Designing a minibinder against FliL

The target is the flagellar protein FliL from Desulfovibrionaceae, possibly just one domain of it. The binder is an 80-residue miniprotein.

Target sequence: MRRVALPLLAVFWLACWGLAGQALAQGEPVARGGVVTYPSFEVNVDDNGGLGRLRLGFEVLFTDELGAKAAATLQVRESILLFLRGKTAAELLAPKGRDRLRAELLAHINTAIGSPKAVKLFYLDYIVVKGTP

Starting binder: DIFDKFVEIRIKERKDKGGEPSILDIFVKIDDGGNIYEFEFEYDQKRKKVINSKIKASSNDPEKAEELRKQIIEWFKENL

A model of the two together, with the target as the first chain:
């Protein structure tokens, strides 16, 4: 039993290291049914010439599992990251800024997967830290 | 404008049974003249109403903290 238990634990650790060797896969968005969870993004954003920070985590509801699976990739996550790098603290905190970003993210994801299957987005973390002038 | 005093804003959306983000958990950190104030509140988006609010840190001036709390709530009603 010890040898069987040790190999199983070693295989699990190697599988975790294999997934960590695909490190982007452990940070990969997770699809569960028609919902994709995107692990938090940490992005520097301009704040009137200062260095602000955005921490953003969200879930997206899709019309079907195929849409969710197409969106639950590191390529889509990276494209979202690049999109977020163009944001400013002012626009993120402006009137309706949260709702505007929601719409922009949905449109971005639908463009990335080539179909309008992303329909709702829910913020798990929407954190803006203002920079020092 | 109260926004110029914001240091940190955190929002977490909670879904209702219809899957809508009806309740917001909000934290705000303010720097007003070197004095740090921290607030938490819950906001019902459908009713456009604050459910709960707390002053988390307001070491030196409870009247100023209460004034800031009211200004923050009004700012969020305009921005949420």
């Amino acid at each position: 039993m010890r040898r069987v238990a040790l190999p199983l634990l070693a295989v699990f650790w190697l599988a975790c290291w294999g997934l960590a060797g695909q490190a982007l896969a452990q940070g990969e968005p997770v699809a569960r049914g028609g919902v994709v969870t995107y692990p938090s993004f940490e992005v520097n954003v301009d704040d009137n010439g200062g260095l602000g920070r955005l921490r953003l985590g969200f879930e997206v509801l899709f019309t079907d599992e195929l849409g969710a699976k197409a969106a639950a990739t590191l390529q889509v996550r990276e494209s979202i990251l690049l999109f977020l790098r163009g944001k400013t603290a002012a626009e993120l905190l402006a009137p309706k800024g949260r709702d505007r970003l929601r719409a922009e993210l949905l449109a971005h994801i639908n463009t990335a997967i080539g179909s309008p299957k992303a329909v709702k987005l829910f913020y798990l973390d929407y954190i803006v830290v203002k920079g020092t002038p | 404008d109260i926004f110029d005093k914001f240091v940190e804003i955190r929002i977490k959306e909670r879904k209702d049974k219809g899957g809508e983000p009806s309740i917001l958990d909000i934290f705000v950190k303010i720097d007003d003249g070197g004095n740090i104030y921290e607030f938490e509140f819950e906001y019902d988006q459908k009713r456009k109403k604050v459910i709960n609010s707390k002053i988390k840190a307001s070491s030196n001036d409870p009247e100023k903290a209460e004034e800031l709390r009211k200004q923050i709530i009004e700012w969020f009603k305009e921005n949420l």

The site combines a strand, running from Lys120 to Lys130, with a neighbouring stretch that carries Leu93, Pro95, Arg98 and Arg102. The binder's first strand pairs with the target's strand through backbone hydrogen bonds. Below, Glu59 and all residues numbered above 90 belong to the target, and the rest belong to the binder.

All structures and binding changes here are computational predictions, not measurements. Each variant is made from, and compared with, the best design so far, called the incumbent.

1. G18N/E20R alters a loop where Gly18 grazes Lys120 and Glu20 forms a salt bridge with it. Would this variant outcompete the incumbent? Result: No, it is predicted to lose. Neither new residue holds a steady contact, and reversing the charge beside a lysine may be costly.

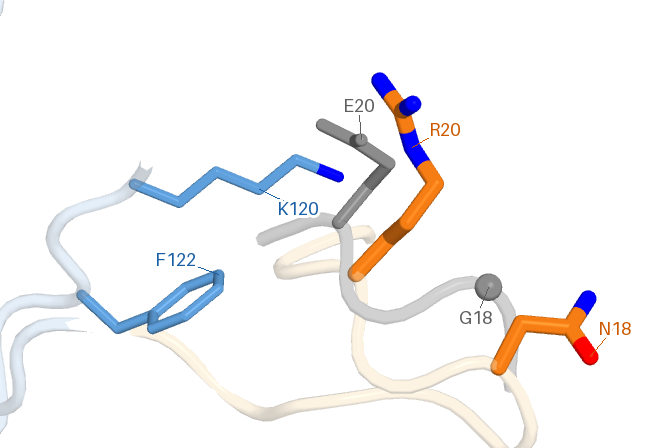
E20R and G18N near target Lys120 and Phe122, with old side chains gray, new ones orange and target residues blue. Here and below, any dashes link polar atoms that lie close in one sampled model; the text follows the consensus of the predictions, so the two can differ.

2. In V7W/E78Y/N79V, the original Val7 pairs its backbone with Lys130, Glu78 brushes Pro95, and Asn79 packs against that proline. How does this change rate for binding? Result: Harmful, the prediction suggests. Trp7 keeps the backbone bond but adds no packing, Tyr78 and Val79 only skim the target, and Phe3 leaves Lys130. The added bulk apparently finds little to grip.

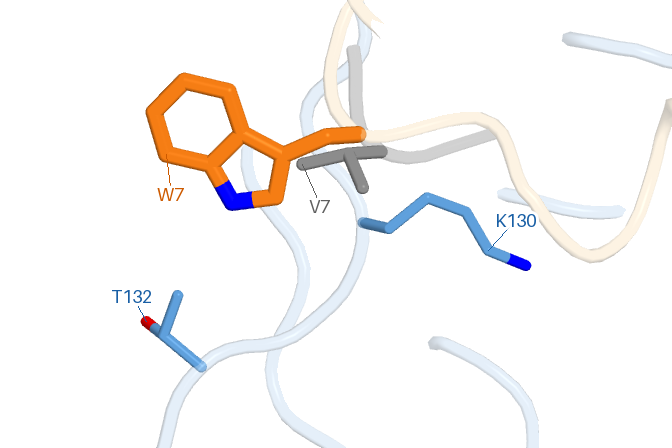
V7W beside target Lys130 and Thr132.

3. E13Q/G19A replaces Glu13, which bridges to Arg98 and Arg102 and bonds with Tyr123, and Gly19, which grazes Phe122. What happens to complex formation? Result: It is predicted to be strongly disfavoured. Gln13 makes only glancing contacts, and the following loop releases Phe122 and Lys120. The acid may help anchor this end of the strand.

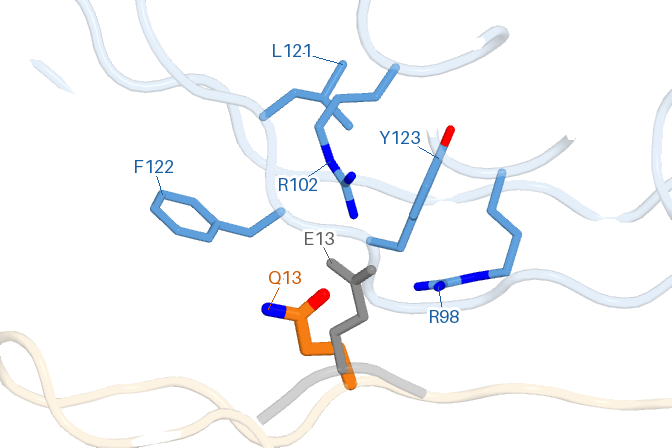
E13Q with target Arg98, Arg102 and Tyr123.

4. F3Y/E13Y/L24V changes Phe3, which lies on Leu93 and Lys130, along with arginine-bound Glu13 and Leu24, which rests on Arg98. Does the variant bind more tightly? Result: No, predicted binding is weaker. Tyr3 preserves the old contacts, but Val24 loses touch. Tyr13 hydrogen-bonds to Arg98 and packs on Tyr123 and Leu124, probably a poor exchange for the salt bridges.

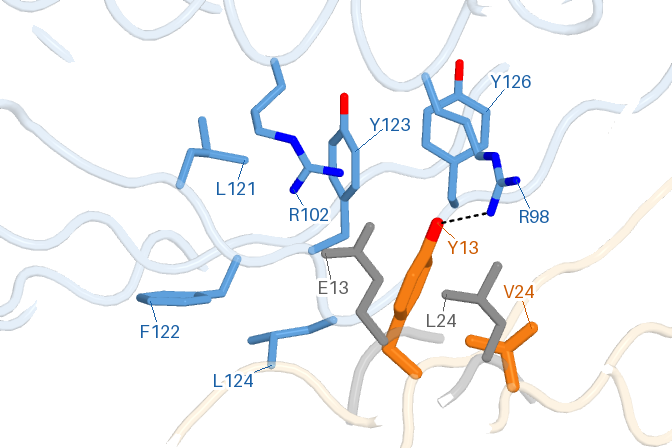
E13Y and L24V near target Arg98, Arg102, Tyr123 and Leu124.

5. F3Q/E8D/E78R replaces Phe3 on Leu93 and Lys130, Glu8 on Val129, and Glu78 at the edge of Pro95. Would it beat the incumbent? Result: No, it is predicted to lose badly. No reliable bound arrangement emerges. Lost packing and aspartate's poor fit in strands are possible causes.

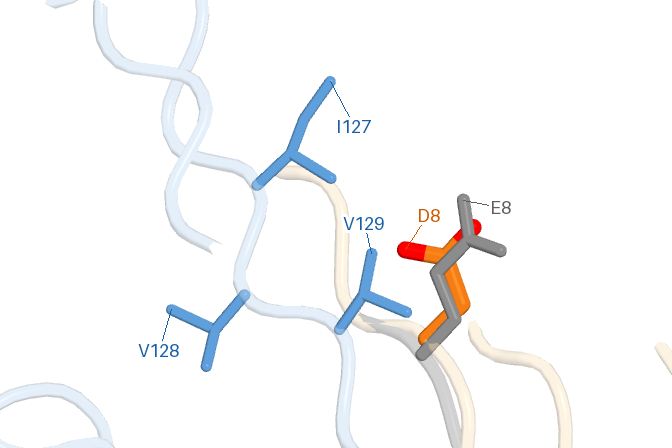
E8D beside target Ile127, Val128 and Val129.

6. F6I/I9V/L80Y changes Phe6, which grazes Lys130, Ile9, which packs on Leu93 and pairs with Val128, and Leu80, which brushes Arg98. Does this help or harm binding? Result: It is predicted to be neutral. Val9, also well suited to strands, keeps isoleucine's contacts. Tyr80 gains packing on Pro95, perhaps offsetting Phe3's departure from Lys130.

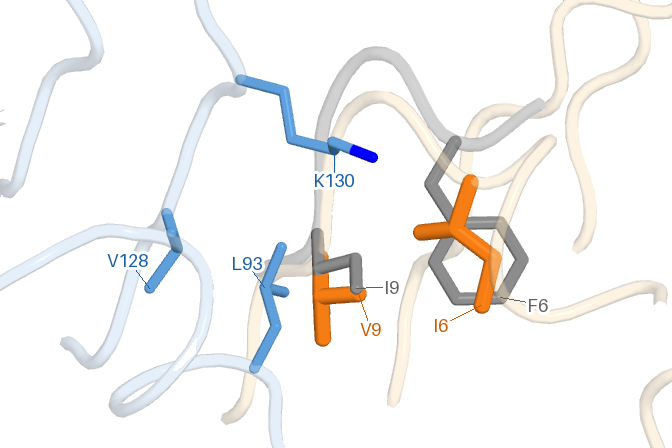
I9V and F6I with target Leu93, Val128 and Lys130.

7. K12T/Q45M replaces Lys12, in faint contact with Tyr123 and Leu124, and Gln45, which hydrogen-bonds to Arg98. How does complex formation respond? Result: It is predicted to be disfavoured. Thr12 bonds to the Leu124 backbone, while Met45 only grazes Arg98. Losing a polar partner for that arginine may outweigh the gain.

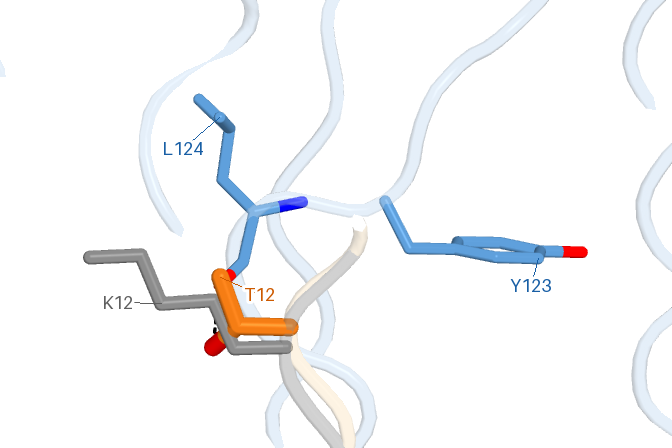
K12T beside target Tyr123 and Leu124.

8. K15R/N79F alters Lys15, which bridges to Glu59 and packs on Phe122, and Asn79, which sits on Pro95. Is binding tighter? Result: No, predicted binding is essentially unchanged. Arg15 keeps lysine's charge and contacts. Phe79 packs on Leu93 instead of Pro95 and Phe3 loses its bond to Lys130, so gains and losses may cancel.

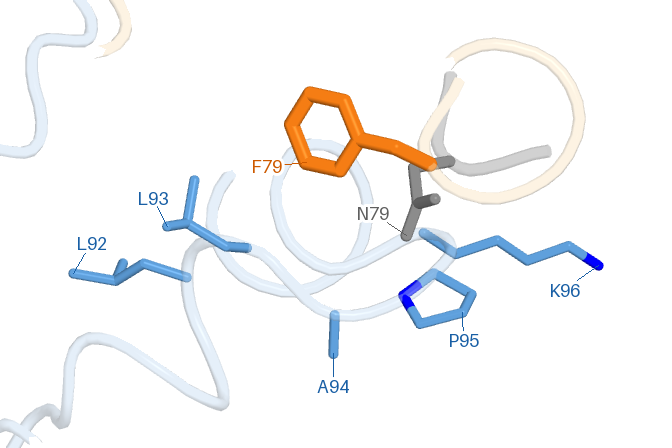
N79F near target Leu93, Pro95 and Lys96.

9. E13Q/P21E removes the acid facing Arg98 and Arg102, and the proline resting on Phe122. Would this variant outcompete the incumbent? Result: No, it is predicted to fall far behind. The model cannot place it with confidence, possibly because neighbouring anchors are weakened together.

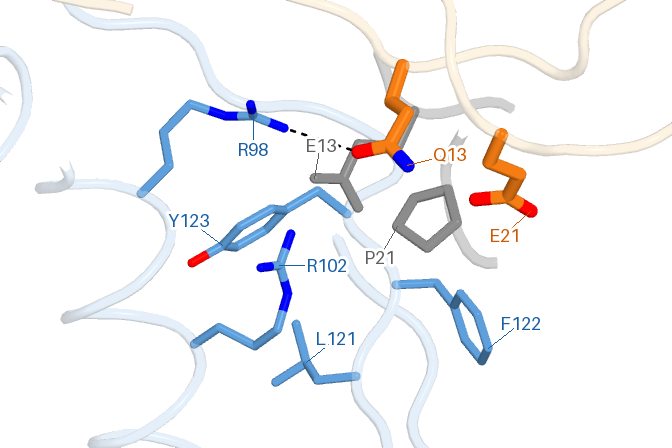
E13Q and P21E with target Arg98, Arg102 and Phe122.

10. G18E/L24E puts acids in place of Gly18, which skims Lys120, and Leu24, which packs on Arg98. How does that rate for binding? Result: Harmful, according to the prediction. Glu18 still only skims Lys120. Glu24 bridges to Arg98, but Glu13 loses its own bridge there, suggesting that the acids compete.

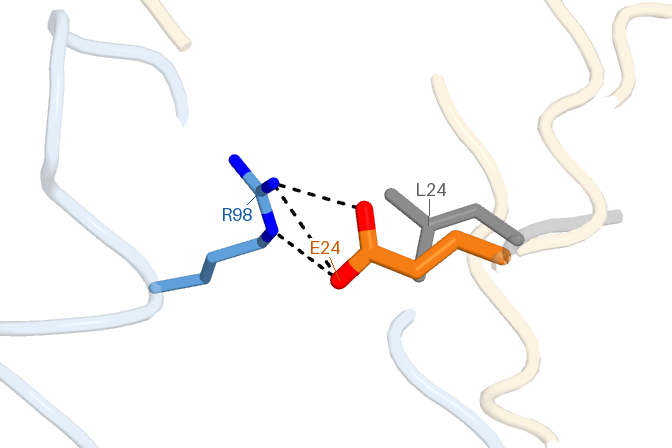
L24E beside target Arg98.

11. E13Q/E20K/Q45I replaces the Glu13 bridging to Arg98 and Arg102, the Glu20 bridging to Lys120, and the Gln45 bonded to Arg98. What happens to complex formation? Result: It is predicted to be about unaffected. Those links vanish and the binder shifts: Gln13 pairs with the Leu124 backbone, Phe3 moves to Pro95, and Glu78 and Asn79 bond with Lys96. The new placement may compensate, so Glu13 is not indispensable in every arrangement.

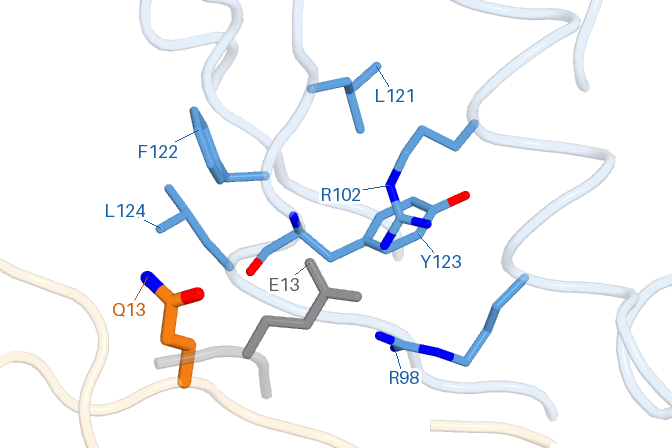
E13Q with target Arg98, Arg102, Tyr123 and Leu124.

12. I9P/E20V changes Ile9, which packs on Leu93 and pairs with Val128, and Glu20, the partner of Lys120. Does the variant bind more tightly? Result: No, predicted binding is far weaker, with no trustworthy complex. Proline lacks a backbone amide hydrogen and probably disrupts strand pairing, though the lost acid may contribute.

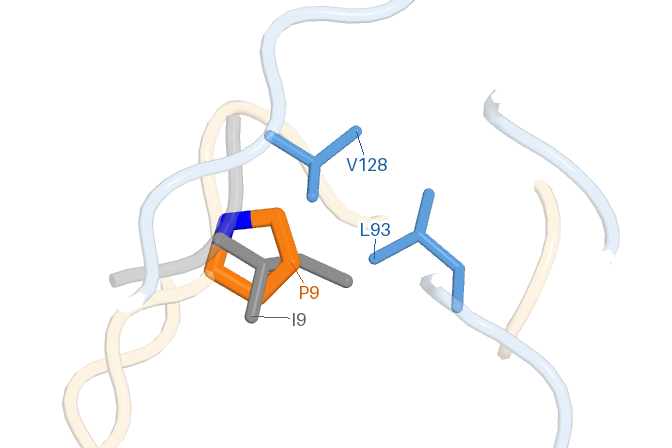
I9P near target Leu93 and Val128.

13. E13Y/K15L/N79A replaces Glu13 at the arginines, Lys15 at Glu59 and Phe122, and Asn79 at Pro95. Would it displace the incumbent? Result: No, it is predicted to lose by a wide margin. No dependable binding mode appears, plausibly because salt bridges and packing disappear together.

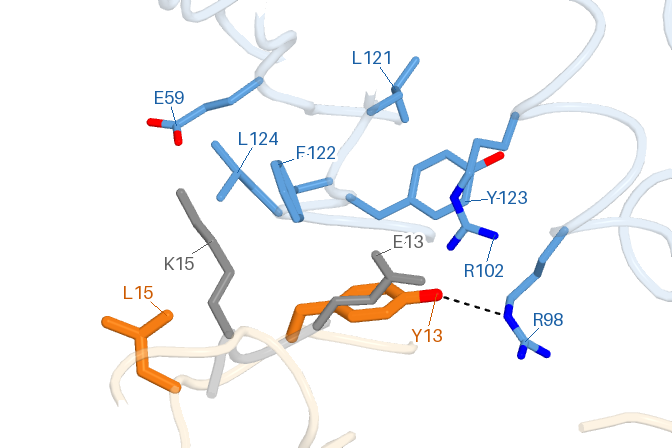
E13Y and K15L with target Glu59, Arg98, Arg102 and Phe122.

14. V7F/N79F puts aromatic rings in place of Val7, backbone-paired with Lys130, and Asn79, packed on Pro95. Does this help or harm binding? Result: It is predicted to be highly beneficial, and this variant becomes the incumbent. Both rings pack on Leu93, which Ile9 leaves. Phe79 makes a backbone bond with Lys96, and Phe6 settles on Val129, Thr132 and Pro133. Since N79F brought no net gain alongside K15R, Phe7 or the pairing of the rings probably makes the difference.

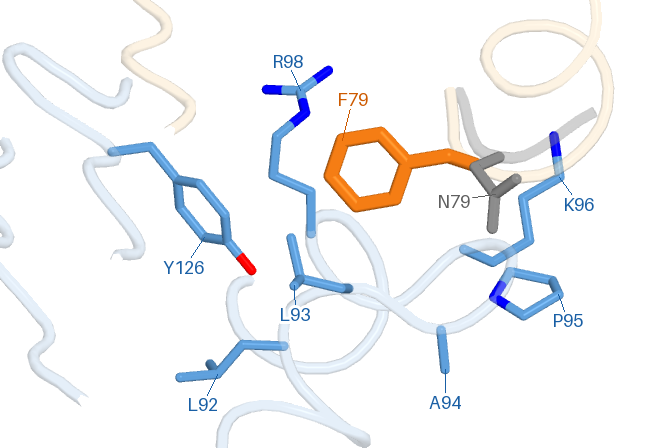
N79F with target Leu93, Pro95, Lys96 and Arg98.

15. On this new background, F3L/I9T/P21S changes Phe3 on Leu93 and Lys130, Ile9 paired with Val128, and Pro21 on Phe122. How does complex formation respond? Result: It is predicted to be largely unaffected. Leu3 keeps only the backbone bond to Lys130, while Thr9 and Ser21 preserve their predecessors' contacts. Position 9 now seems to contribute mainly through its backbone.

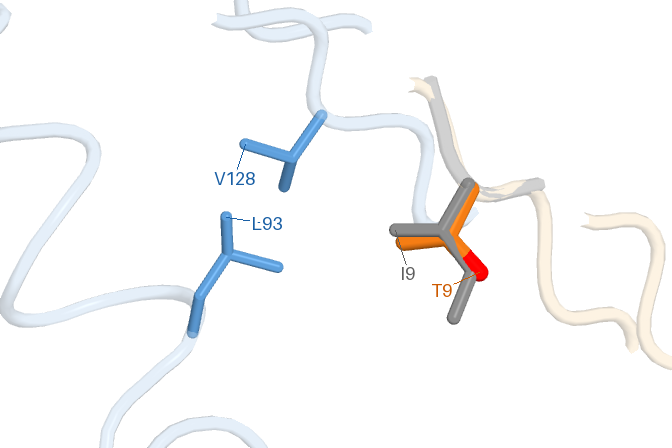
I9T near target Leu93 and Val128.

16. F3L/E13Q/F79D replaces Phe3 and Phe79, both on Leu93, and the arginine-bound Glu13. Is binding tighter? Result: No, it is predicted to be much weaker. Asp79 bridges to Arg98 and bonds to the nearby backbone, Leu3 moves to Pro95, and Gln13 pairs with Leu124. Phe6 loses its packing. The new polar contacts apparently cannot repay the lost aromatic cover and Glu13 bridges.

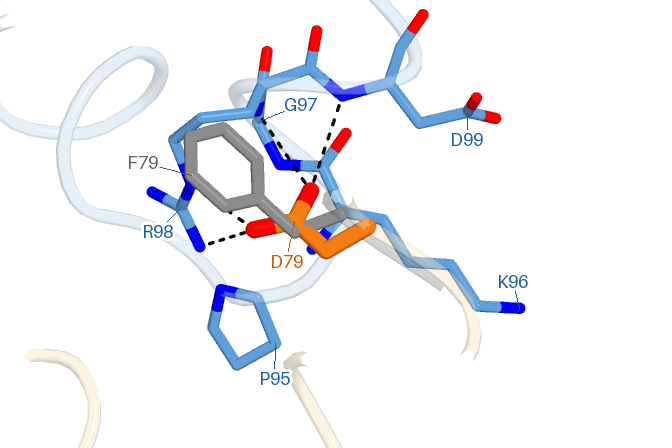
F79D near target Lys96, Arg98 and Asp99, with the old binder laid onto the new pose.

17. F3L/F7Y/R10Q alters Phe3 and Phe7, which share Leu93 and Lys130, and Arg10, which lies on Ile127. Would it outcompete the incumbent? Result: No, it is predicted to lose heavily. Leu3 stays on Leu93 and Gln10 on Ile127, but Tyr7 packs on Val129 instead of Leu93, and Phe6 loses its hold. The added hydroxyl may suit the nonpolar patch poorly, though its effect is not isolated.

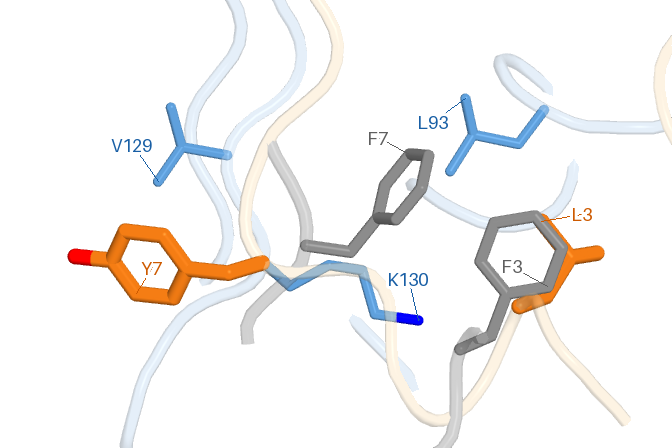
F7Y and F3L with target Leu93, Val129 and Lys130.

18. F3L/E8V/G19D changes Phe3 on Leu93 and Lys130, Glu8 on Val129, and Gly19, which grazes Phe122. How does this rate for binding? Result: Beneficial, the prediction says, and all three substitutions pass into the new incumbent. Leu3 holds Lys130, Val8 packs on Val129, Asp19 bridges to Lys120, and Arg10 gains a bridge to Asp125. A strand-favouring valine and a well-placed acid are plausible causes, since F3L also appears in neutral and losing variants.

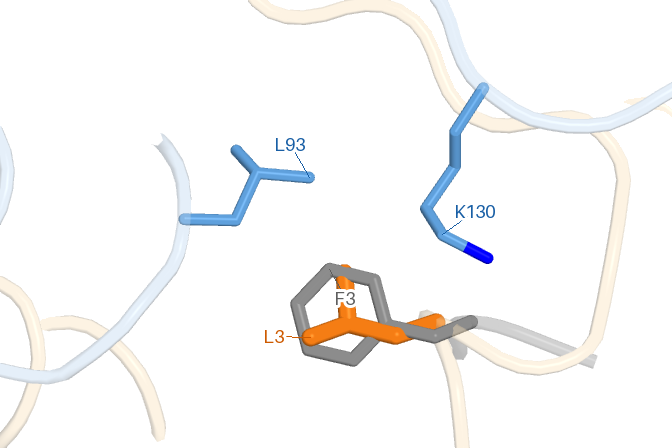
F3L beside target Leu93 and Lys130.

19. R10N/E78P/L80M replaces Arg10, which engages Asp125 and Ile127, Glu78, which brushes Pro95 and Lys96, and Leu80, whose backbone bonds to Lys96. What happens to complex formation? Result: It is predicted to be strongly disfavoured. Asn10 keeps the packing without the salt bridge, and Met80 loses contact. Pro78 may also distort the end of the helix.

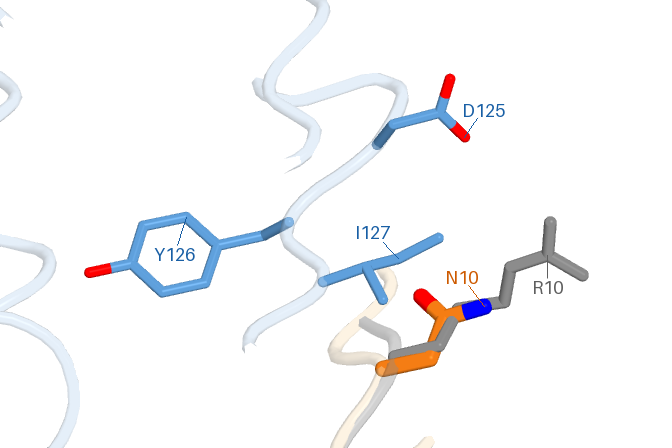
R10N with target Asp125, Tyr126 and Ile127.

The best design is variant 18, which carries F3L/V7F/E8V/G19D/N79F. It is predicted to bind far better than the starting design, with a confidently modelled interface.

Final binder: DILDKFFVIRIKERKDKGDEPSILDIFVKIDDGGNIYEFEFEYDQKRKKVINSKIKASSNDPEKAEELRKQIIEWFKEFL

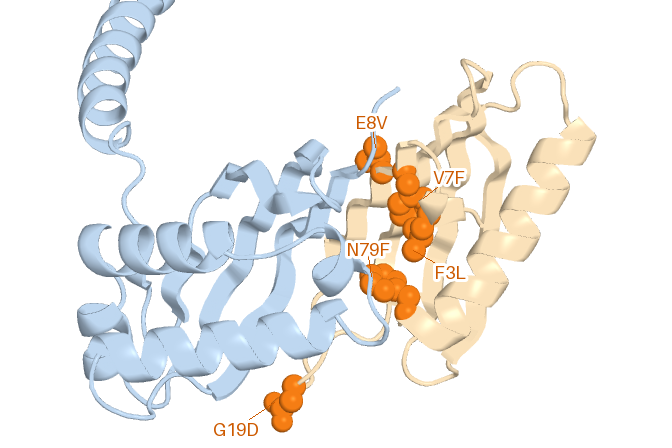
The final complex, with the target pale blue, the binder pale orange and side chains that differ from the start as orange spheres.

The predictions favour a binder that extends the target's sheet, with positions 7, 9, 11 and 13 pairing with Lys130, Val128, Tyr126 and Tyr123. Position 9 accepts isoleucine, valine or threonine in the settings tried. Nonpolar side chains suit one end of this strand: Phe7 joins Trp75 and Phe79 around Leu93, Val8 meets Val129, and Phe6 covers Val129 through Pro133.

Elsewhere, the predictions favour matched charges and polar partners: Glu13 for Arg98 and Arg102, Gln45 for Arg98, Arg10 for Asp125, lysine or arginine at 15 for Glu59, and a loop acid such as Asp19 for Lys120.

They argue against proline in the paired strand or at 78, tyrosine at 7, aspartate at 8 or 79, a competing acid at 24 and, usually, the loss of Glu13. Because every variant combines substitutions, these preferences for individual positions remain inferences.